The target, an unannotated protein from Actinomycetota (possibly one domain of it): MHDFYIMCFMSSFLESSEDLPSWTFFSNHAHVLVCVAKQPDMRLGDIARRVGIRERTVHRIIQDLSESGYITILKDGRNNVYEVNLNRPLRHPLESDHDIRAVISPLLKKSKSS

The starting binder, a nanobody of 119 residues: EVQLVESGGGVVQPGGSLRLSCAASGSLASLENVYWYRQAAGIERELIATINPFGYKYYVDSVKGRFTISRDNSENTMYLQMNSLRAEDTGLYYCAAWRSTRGSNLDYWGQGTLVTVSS

A model of the two together, with the target as the first chain:
């Protein structure tokens, strides 16, 4: 009980990502894409922590993205290495004239400073 | 159409360094991920490093900390800096890239450049 309580409490406490807003402009599918584009070998647990969702949900999102062609999964032994396919059209009719590149690229560009 | 040409391979002693280059005949910026693969004798070609269009990188564990991938879209060239070379790094090194399609296929391969690490 103590270890379970600490794990649940620490998950709620640990970082500003756990103070996530009640809504965001991008879905968790887009957030997972950002994670794996920035670190192609990111583990499911690390993705879950950064996005603020359960690991089981990350696994489902990865399956959705792979089945729809937004990512390709390479194996390196037992590890997954993700590639993001930027020239895939967005899925919603309001968005379908554009590729996922239009949405994801601004989130992945490093801002220039100093 | 894109053609890839590797250069910079050679013979080097253990602990030495080499820098491989991969020149693209088309616009490198139009390619999404670019890769370095290597093939040792009797072994299937293995992925060793990637760099995506935004500069985020992946390395297999055996080369982490020793190899550095980079790309220069203005020169249409990708690089692999190889430091602290070991005998097990001997092999034919290929650059590769793919066009975005439905699904992920590597459509472009270089001819390879030979790296030999021997004492």
């Amino acid at each position: 009980m103590h270890d379970f309580y600490i794990m649940c409490f620490m998950s709620s406490f640990l970082e500003s990502s756990e103070d996530l807003p009640s809504w965001t402009f991008f879905s968790n599918h887009a957030h997972v894409l950002v994670c794996v584009a920035k670190q192609p070998d990111m583990r499911l647990g690390d993705i879950a922590r950064r996005v603020g969702i359960r690991e089981r949900t990350v696994h489902r999102i990865i399956q959705d993205l792979s089945e729809s062609g937004y990512i390709t999964i390479l194996k390196d032994g037992r590890n997954n290495v993700y590639e993001v396919n930027l020239n895939r059209p967005l899925r919603h009719p309001l968005e379908s004239d554009h590729d996922i590149r239009a949405v994801i690229s601004p989130l992945l560009k490093k801002s220039k400073s100093s | 159409e894109v053609q890839l040409v590797e250069s910079g391979g050679g013979v080097v002693q253990p602990g030495g360094s080499l820098r491989l280059s991969c020149a693209a005949s088309g616009s490198l910026a139009s390619l999404e991920n670019v890769y370095w693969y290597r093939q040792a004798a009797g072994i299937e070609r293995e992925l060793i490093a990637t760099i995506n269009p935004f500069g985020y990188k992946y390395y297999v564990d055996s080369v982490k900390g020793r190899f550095t991938i980079s790309r220069d879209n203005s020169e249409n060239t990708m690089y692999l800096q190889m430091n602290s070379l070991r005998a097990e790094d001997t092999g034919l090194y290929y650059c590769a890239a793919w066009r975005s399609t439905r699904g992920s296929n590597l459509d472009y391969w270089g001819q390879g450049t030979l790296v030999t690490v021997s004492s």

The site spans the target's strand residues between Thr72 and Val84, the loop from Asn85 to Pro89, and helix and loop residues around Ala37–Asp41 and Arg101–Lys110. From the binder's CDR2, Phe54 lies against target Leu86 and Leu108, Tyr56 against Ala37 and Lys38, and Tyr58 against Pro40 and Val81. In CDR1, Glu32 pairs with target Arg101 and Tyr35 with target Glu83, while Trp98 of CDR3 rests on target Asn85.

Numbering runs sequentially along each chain, without an antibody scheme. All structures and effects on binding here are inferred by computation, not measured. Each mutant carries swaps in the parent, meaning the best binder so far.

What does Glu32→Gln/Tyr58→Trp/Ser104→Thr do? It is predicted to leave binding about the same, so the parent stays. Gln32 keeps a hydrogen bond to the backbone of target Leu86 but gives up Asn87 and the salt bridge to Arg101. Trp58 covers the same patch as tyrosine, bonding to target Asp41 instead of Asp76, which suggests that another aromatic ring can serve. Position 104 has no lasting contact either way.

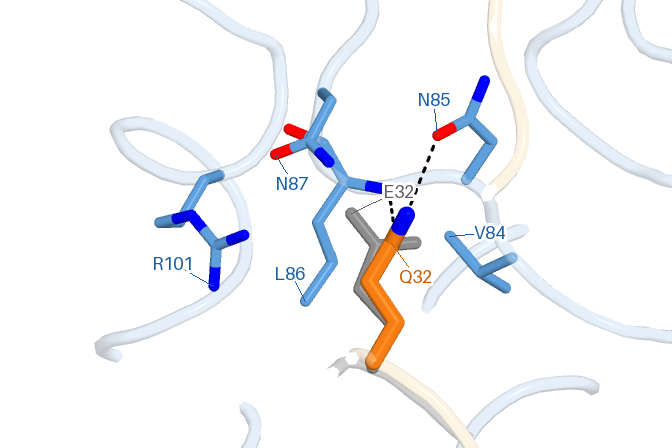
Glu32→Gln beside target Leu86, Asn87 and Arg101, with the old side chain gray, the new one orange and target residues blue. Only one of the repeated predictions is pictured each time, with dashes for its possible hydrogen bonds; only those that persist from model to model count as bonds in the text.

How does Asn33→Ser/Tyr58→Asp fare? It is predicted to impair binding severely, and the mutant cannot be placed reliably on the target. Binder Asn33 only grazes target Glu83, whereas Tyr58 covers Pro40, Asp41 and Val81 and bonds to Asp76. Replacing that ring with a short acid near two target aspartates is the likelier cause.

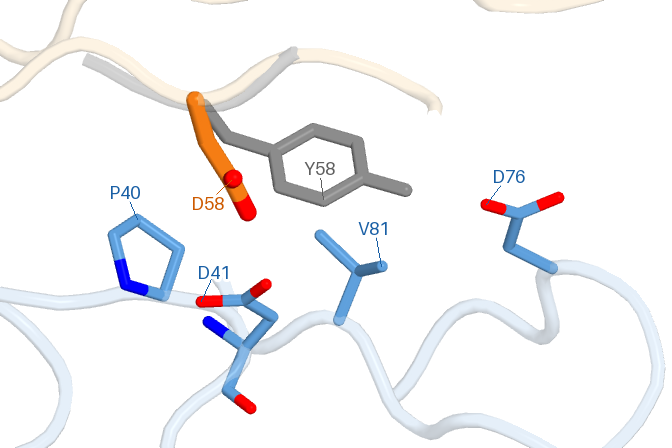
Tyr58→Asp, laid onto the parent's pose, with target Pro40, Asp41, Asp76 and Val81.

What follows from Tyr56→Glu/Thr101→Trp? Predicted binding is greatly impaired, and no dependable arrangement emerges. The parent's Tyr56 lies against target Ala37, Lys38 and Lys110 and bonds to the backbone of Leu108. Glutamate might seem to suit the lysines, but probably cannot replace the ring's broad surface. The added bulk in CDR3, near target Arg88, may also contribute.

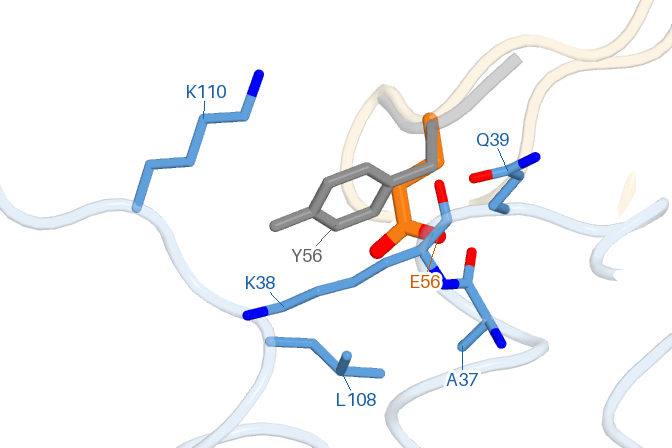
Tyr56→Glu, overlaid on the parent's pose, with target Ala37, Lys38, Leu108 and Lys110.

What about Phe54→Trp/Tyr58→Glu? This pair is predicted to impair binding sharply, leaving the docking uncertain. Tryptophan may be too large for the space Phe54 fills against target Leu86, Ser105 and Leu108, and Glu58 would bring negative charge toward target Asp41 and Asp76. The two effects cannot be separated.

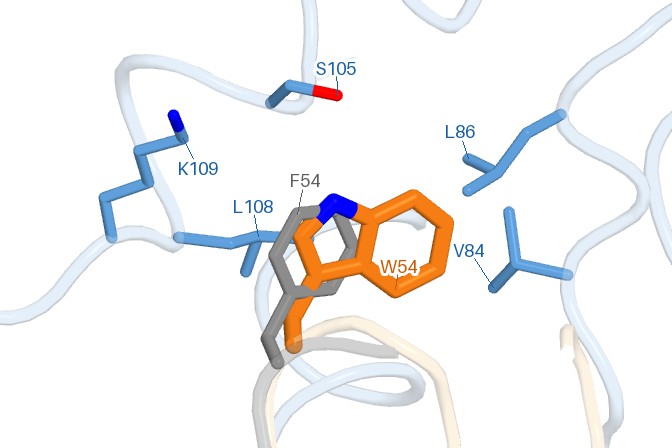
Phe54→Trp, placed in the parent's pose, with target Leu86, Ser105 and Leu108.

How does Lys57→Tyr/Trp98→Arg compare? It is predicted to improve binding and becomes the parent. Where Trp98 rests on target Asn85, Arg98 lies along target Glu83 and forms a salt bridge with it. Binder position 57 only brushes target Pro40 before and after. A polar partner for Glu83 is thus a plausible explanation, though neither swap is tested alone.

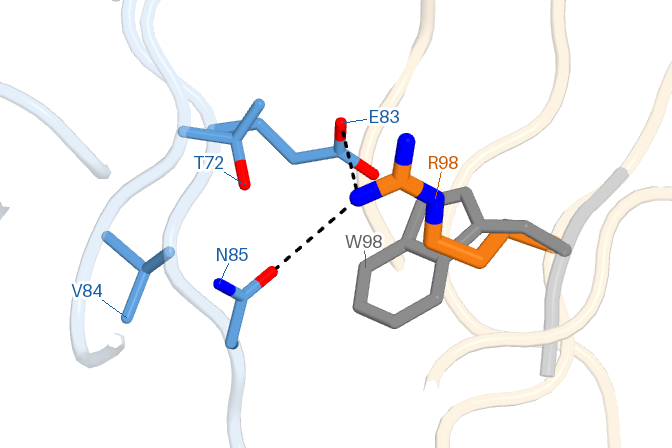
Trp98→Arg with target Thr72, Glu83, Val84 and Asn85.

What is the effect of Tyr58→Phe alone? Removing the hydroxyl is predicted to impair binding, so tyrosine stays. Both rings sit against target Pro40, Asp41 and Val81, and these contacts do not explain the difference. Tyr58 bonds to target Asp76 in the starting design, hinting at a polar role, but that bond is absent from this parent's model.

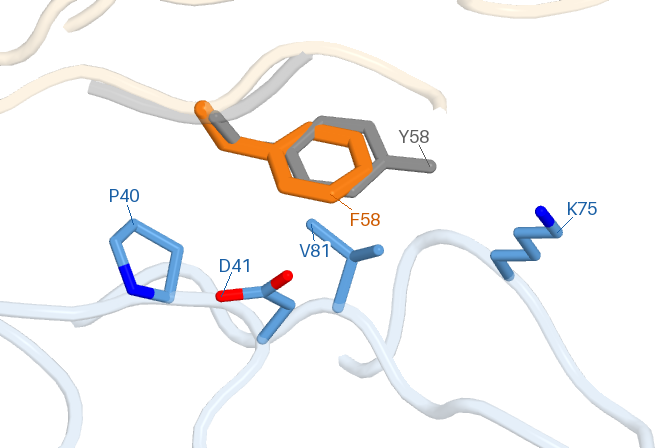
Tyr58→Phe with target Pro40, Asp41 and Val81.

Where does Asn33→Thr/Arg98→Thr/Asn105→Asp lead? Predicted binding hardly moves, and the parent is kept. Thr33 still touches target Glu83 but loses its hydrogen bond, while Thr98 offers Glu83 a hydrogen bond in place of the salt bridge. Asp105 only skims target Thr72 and Asn85. A positive charge at binder position 98 seems dispensable in this combination.

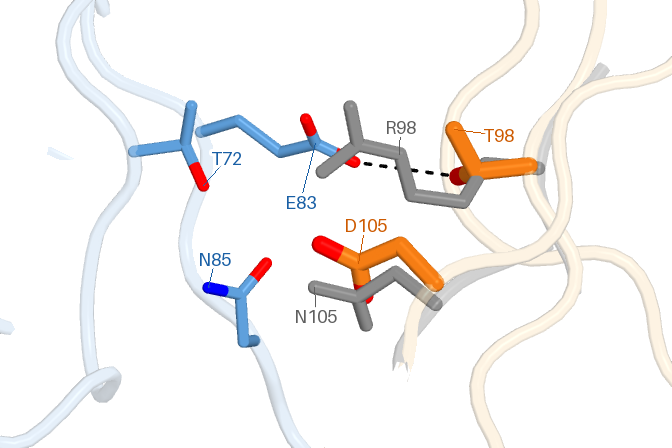
Arg98→Thr/Asn105→Asp with target Thr72, Glu83 and Asn85.

What happens with Pro53→Glu? The swap is predicted to improve binding and is carried forward. Proline at this CDR2 position scarcely reaches target Leu86, whereas glutamate forms a salt bridge with Arg101 on a target helix. A backbone hydrogen bond also appears between binder Arg102 and target Asn87. The gain belongs to this single swap, probably through the new charge pair.

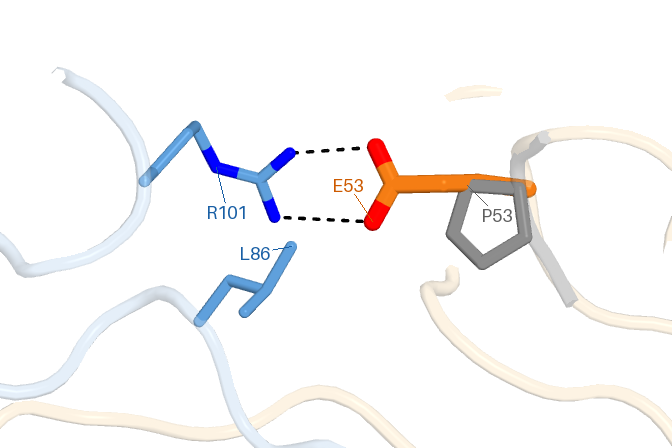
Pro53→Glu with target Leu86 and Arg101.

What comes of Tyr56→Ile/Tyr58→Arg/Thr101→Tyr? Modelled binding is heavily impaired, with no trustworthy placement. Both CDR2 tyrosines go at once, removing rings that cover target Ala37, Lys38, Pro40 and Val81 and bond to Leu108 and Asp76. Arginine could in principle pair with the target's aspartates, but any such attraction appears insufficient. The share of Tyr101 in the binder is unknown.

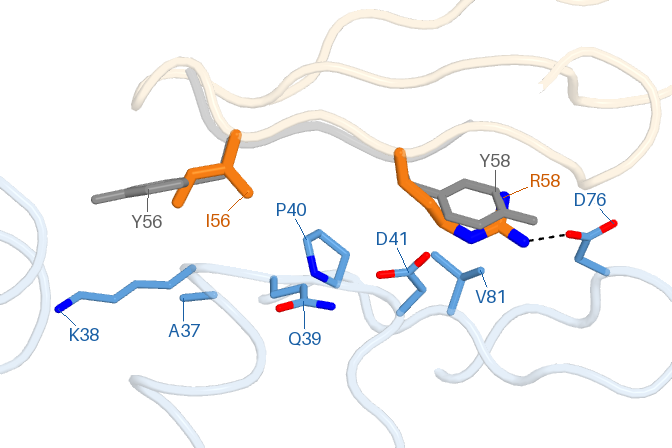
Tyr56→Ile/Tyr58→Arg with target Ala37, Lys38, Pro40, Asp41, Asp76 and Val81.

And Glu53→Asp/Arg98→Asp/Asn105→Val? Together they are predicted to impair binding greatly, and the complex is left ill defined. Asp98 would face target Glu83 with like charge, the shorter Asp53 may struggle to reach target Arg101, and valine's side chain cannot keep the hydrogen bond to target Thr72. Any of these could contribute.

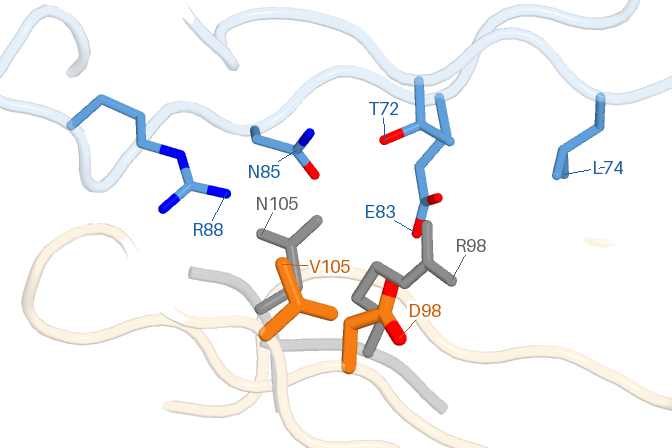
Arg98→Asp/Asn105→Val with target Thr72, Glu83, Asn85 and Arg88.

How does the parent respond to Tyr57→Ala/Arg98→His/Asn105→Asp? The prediction is impaired binding. His98 bonds to target Asn85 but lacks arginine's contacts with Glu83 and Thr72. Asp105 also leaves target Thr72, forming a salt bridge with Arg88 instead, and Ala57 remains marginal. The new contacts apparently fail to repay the losses, which include the bond from binder Glu32 to target Asn87.

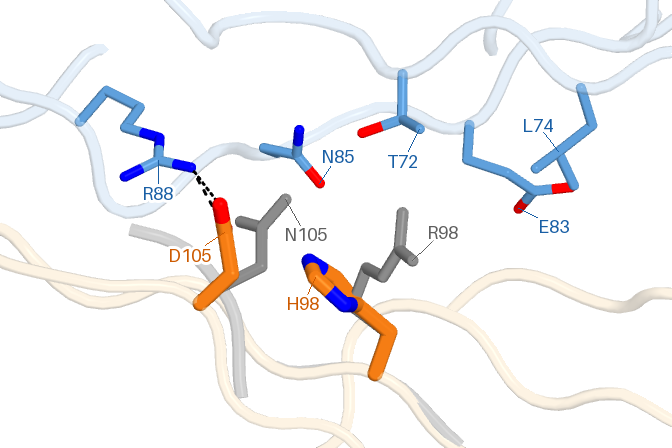
Arg98→His/Asn105→Asp with target Thr72, Glu83, Asn85 and Arg88.

What does Gly103→Arg/Ser104→Gly/Asp107→Tyr do in CDR3? It is predicted to improve binding, and all three swaps pass into the parent. Arg103 and Tyr107 make only glancing contact, but the backbone of Gly104 bonds to target Arg88, where serine has no stable partner. Binder Arg98 gains bonds to target Val84 and Asn85, although Glu32 loses its salt bridge. The loop may settle better against the target, with no swap clearly responsible.

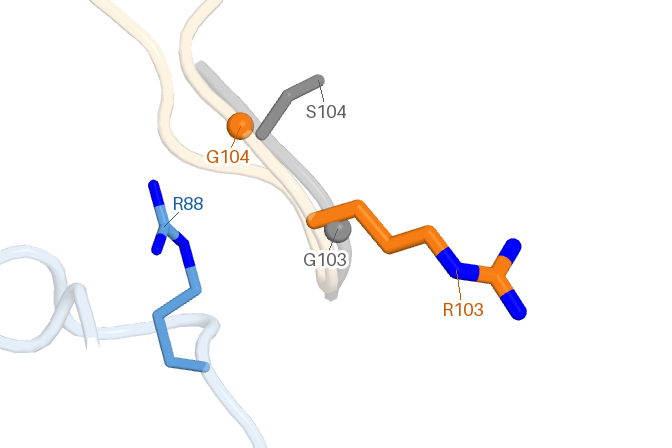
Gly103→Arg/Ser104→Gly with target Arg88.

How does Tyr35→His/Ser100→His/Arg103→Trp turn out? These swaps are predicted to impair binding and are dropped. His35 preserves the bond to target Glu83, and Trp103 finds no lasting partner. His100 gains a bond to target Asn85 but loses those serine makes to the backbone of Leu86 and Asn87, while binder Glu32 lets go of Leu86. A small side chain at 100 may fit this target loop better.

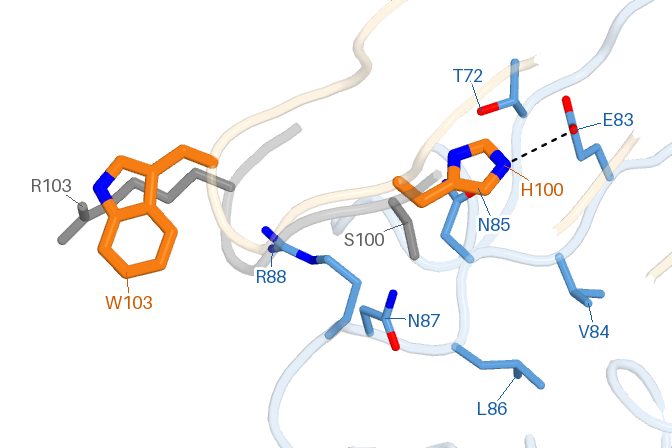
Ser100→His/Arg103→Trp with the target stretch from Glu83 to Arg88.

What does Arg98→His do by itself? Binding is predicted to stay about level, and arginine is retained. Histidine loses the salt bridge and the bond to target Val84, yet still touches Glu83 and bonds to Asn85. Binder Glu32 also regains target Arg101. In the earlier His98 mutant, with a different parent and companions, position 98 loses Glu83 altogether, which may partly explain the contrast.

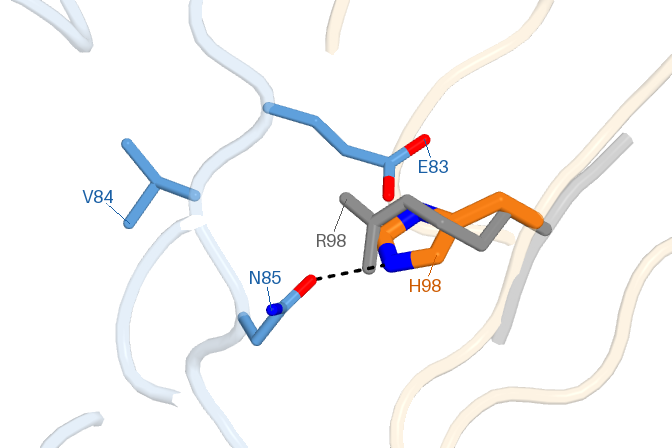
Arg98→His with target Glu83, Val84 and Asn85.

And Gly104→Gln by itself? No appreciable change in binding is predicted, so the parent stands. The bond to target Arg88 comes from the binder's backbone and survives the swap, while binder Asn105 adds bonds to target Asn85 and Arg88. Glycine's unusual flexibility therefore seems unnecessary here.

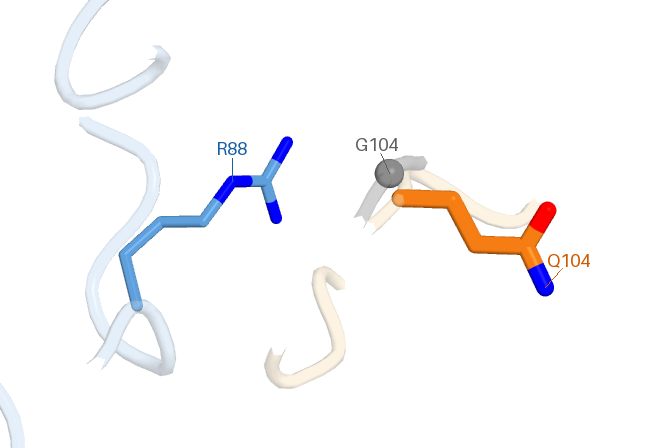
Gly104→Gln with target Arg88.

What results from Ala29→Gly/Arg103→Gly? Computed binding is essentially unchanged, and neither swap is kept. Binder position 29 in CDR1 has no regular contact, and position 103 merely grazes target Arg88 in either form. This suggests that the Arg103 side chain adds little.

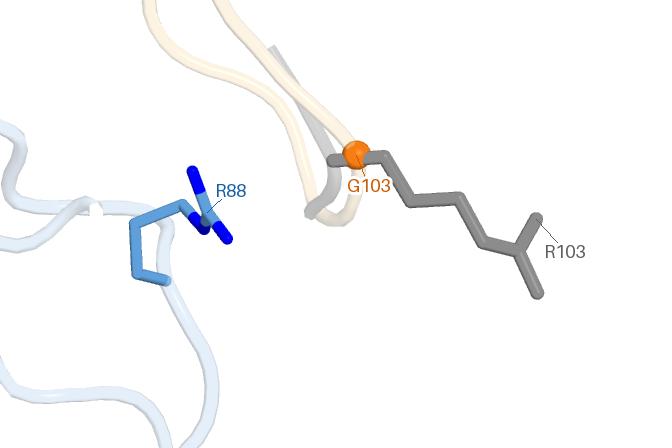
Arg103→Gly with target Arg88.

How does Glu32→Arg/Arg102→Leu/Tyr107→His fare? It is predicted to impair binding strongly. Arg32 loses glutamate's bonds to target Leu86 and Asn87 and puts a positive charge beside target Arg101. Leu102 still rests on target Pro89 and adds a backbone bond to Arg88, while His107 gives up only a faint contact. Repulsion and lost bonds at 32 are the likeliest cause, though binder Arg98 also loses target Val84 and Asn85.

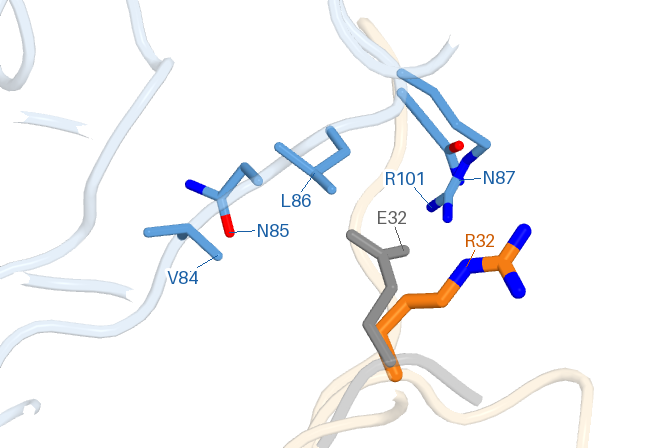
Glu32→Arg with target Leu86, Asn87 and Arg101.

What about Leu31→Ala/Arg98→His/Arg103→Gly? Predicted binding roughly matches that of the parent, which is kept. Binder positions 31 and 103 have little or no contact before or after. His98 bonds to both target Glu83 and Asn85, again suggesting that another hydrogen-bonding side chain can stand in for arginine.

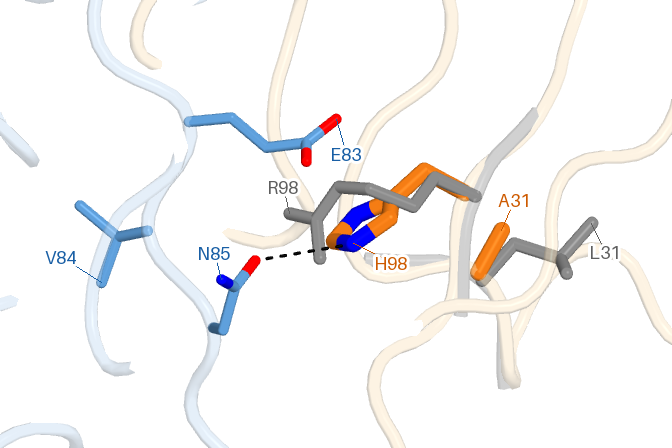
Leu31→Ala/Arg98→His with target Glu83, Val84 and Asn85.

What happens with Phe54→Lys/Arg103→Trp/Asn105→Gln? Binding is predicted to be badly impaired, and no reliable complex emerges. The parent's Phe54 nestles against target Leu86, Ser105, Leu108 and Lys109. Lysine would put charge into that largely nonpolar contact, next to a target lysine. This is the probable cause, although Gln105 may also disturb the bond to target Thr72, and Trp103 cannot be excluded.

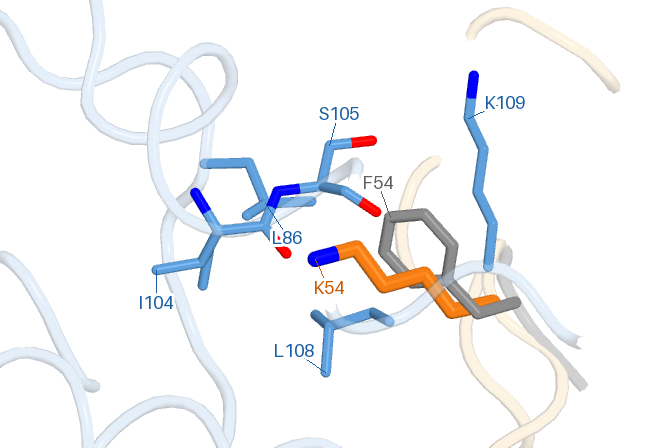
Phe54→Lys, laid onto the parent's pose, with target Leu86, Ser105, Leu108 and Lys109.

The best design overall carries Pro53→Glu/Lys57→Tyr/Trp98→Arg/Gly103→Arg/Ser104→Gly/Asp107→Tyr. Its interface is modelled with confidence, and together these swaps are predicted to improve binding greatly over the start.

Its sequence: EVQLVESGGGVVQPGGSLRLSCAASGSLASLENVYWYRQAAGIERELIATINEFGYYYYVDSVKGRFTISRDNSENTMYLQMNSLRAEDTGLYYCAARRSTRRGNLYYWGQGTLVTVSS

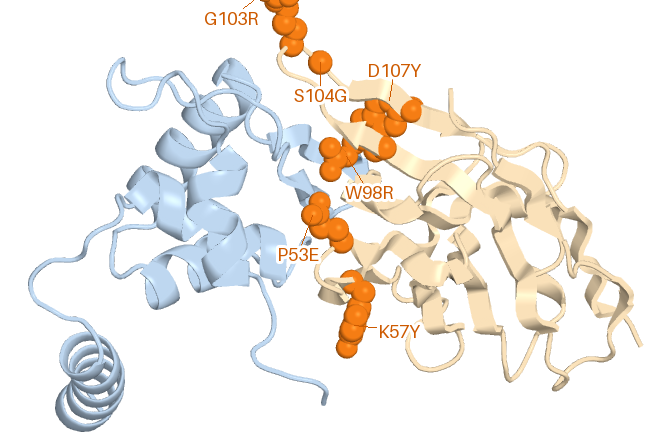
The final complex, with the target pale blue, the binder pale orange and side chains that differ from the start as orange spheres.

Against this target, the predictions favor an aromatic CDR2: Phe54 on target Leu86 and Leu108, Tyr56 among target Ala37, Lys38 and Lys110, and Tyr58 over target Pro40 and Val81. At 58, tyrosine is preferred to phenylalanine, and tryptophan is tolerated in one combination. They also favor glutamate at binder position 53, facing target Arg101, and a hydrogen-bond donor at 98 that stays in touch with target Glu83. Arginine serves there, and histidine can do about as well.

Around these, binder Glu32 and Ser100 bond to target Leu86 and Asn87, Tyr35 to target Glu83 and Asn105 to target Thr72, while the CDR3 backbone holds target Arg88. Binder positions 29, 31, 103 and 104 accept at least some substitution. The predictions argue against removing the CDR2 rings and against facing like charges, as with an acid at binder position 58 or 98 or a base at 32 or 54, although these warnings all come from mutants with several swaps.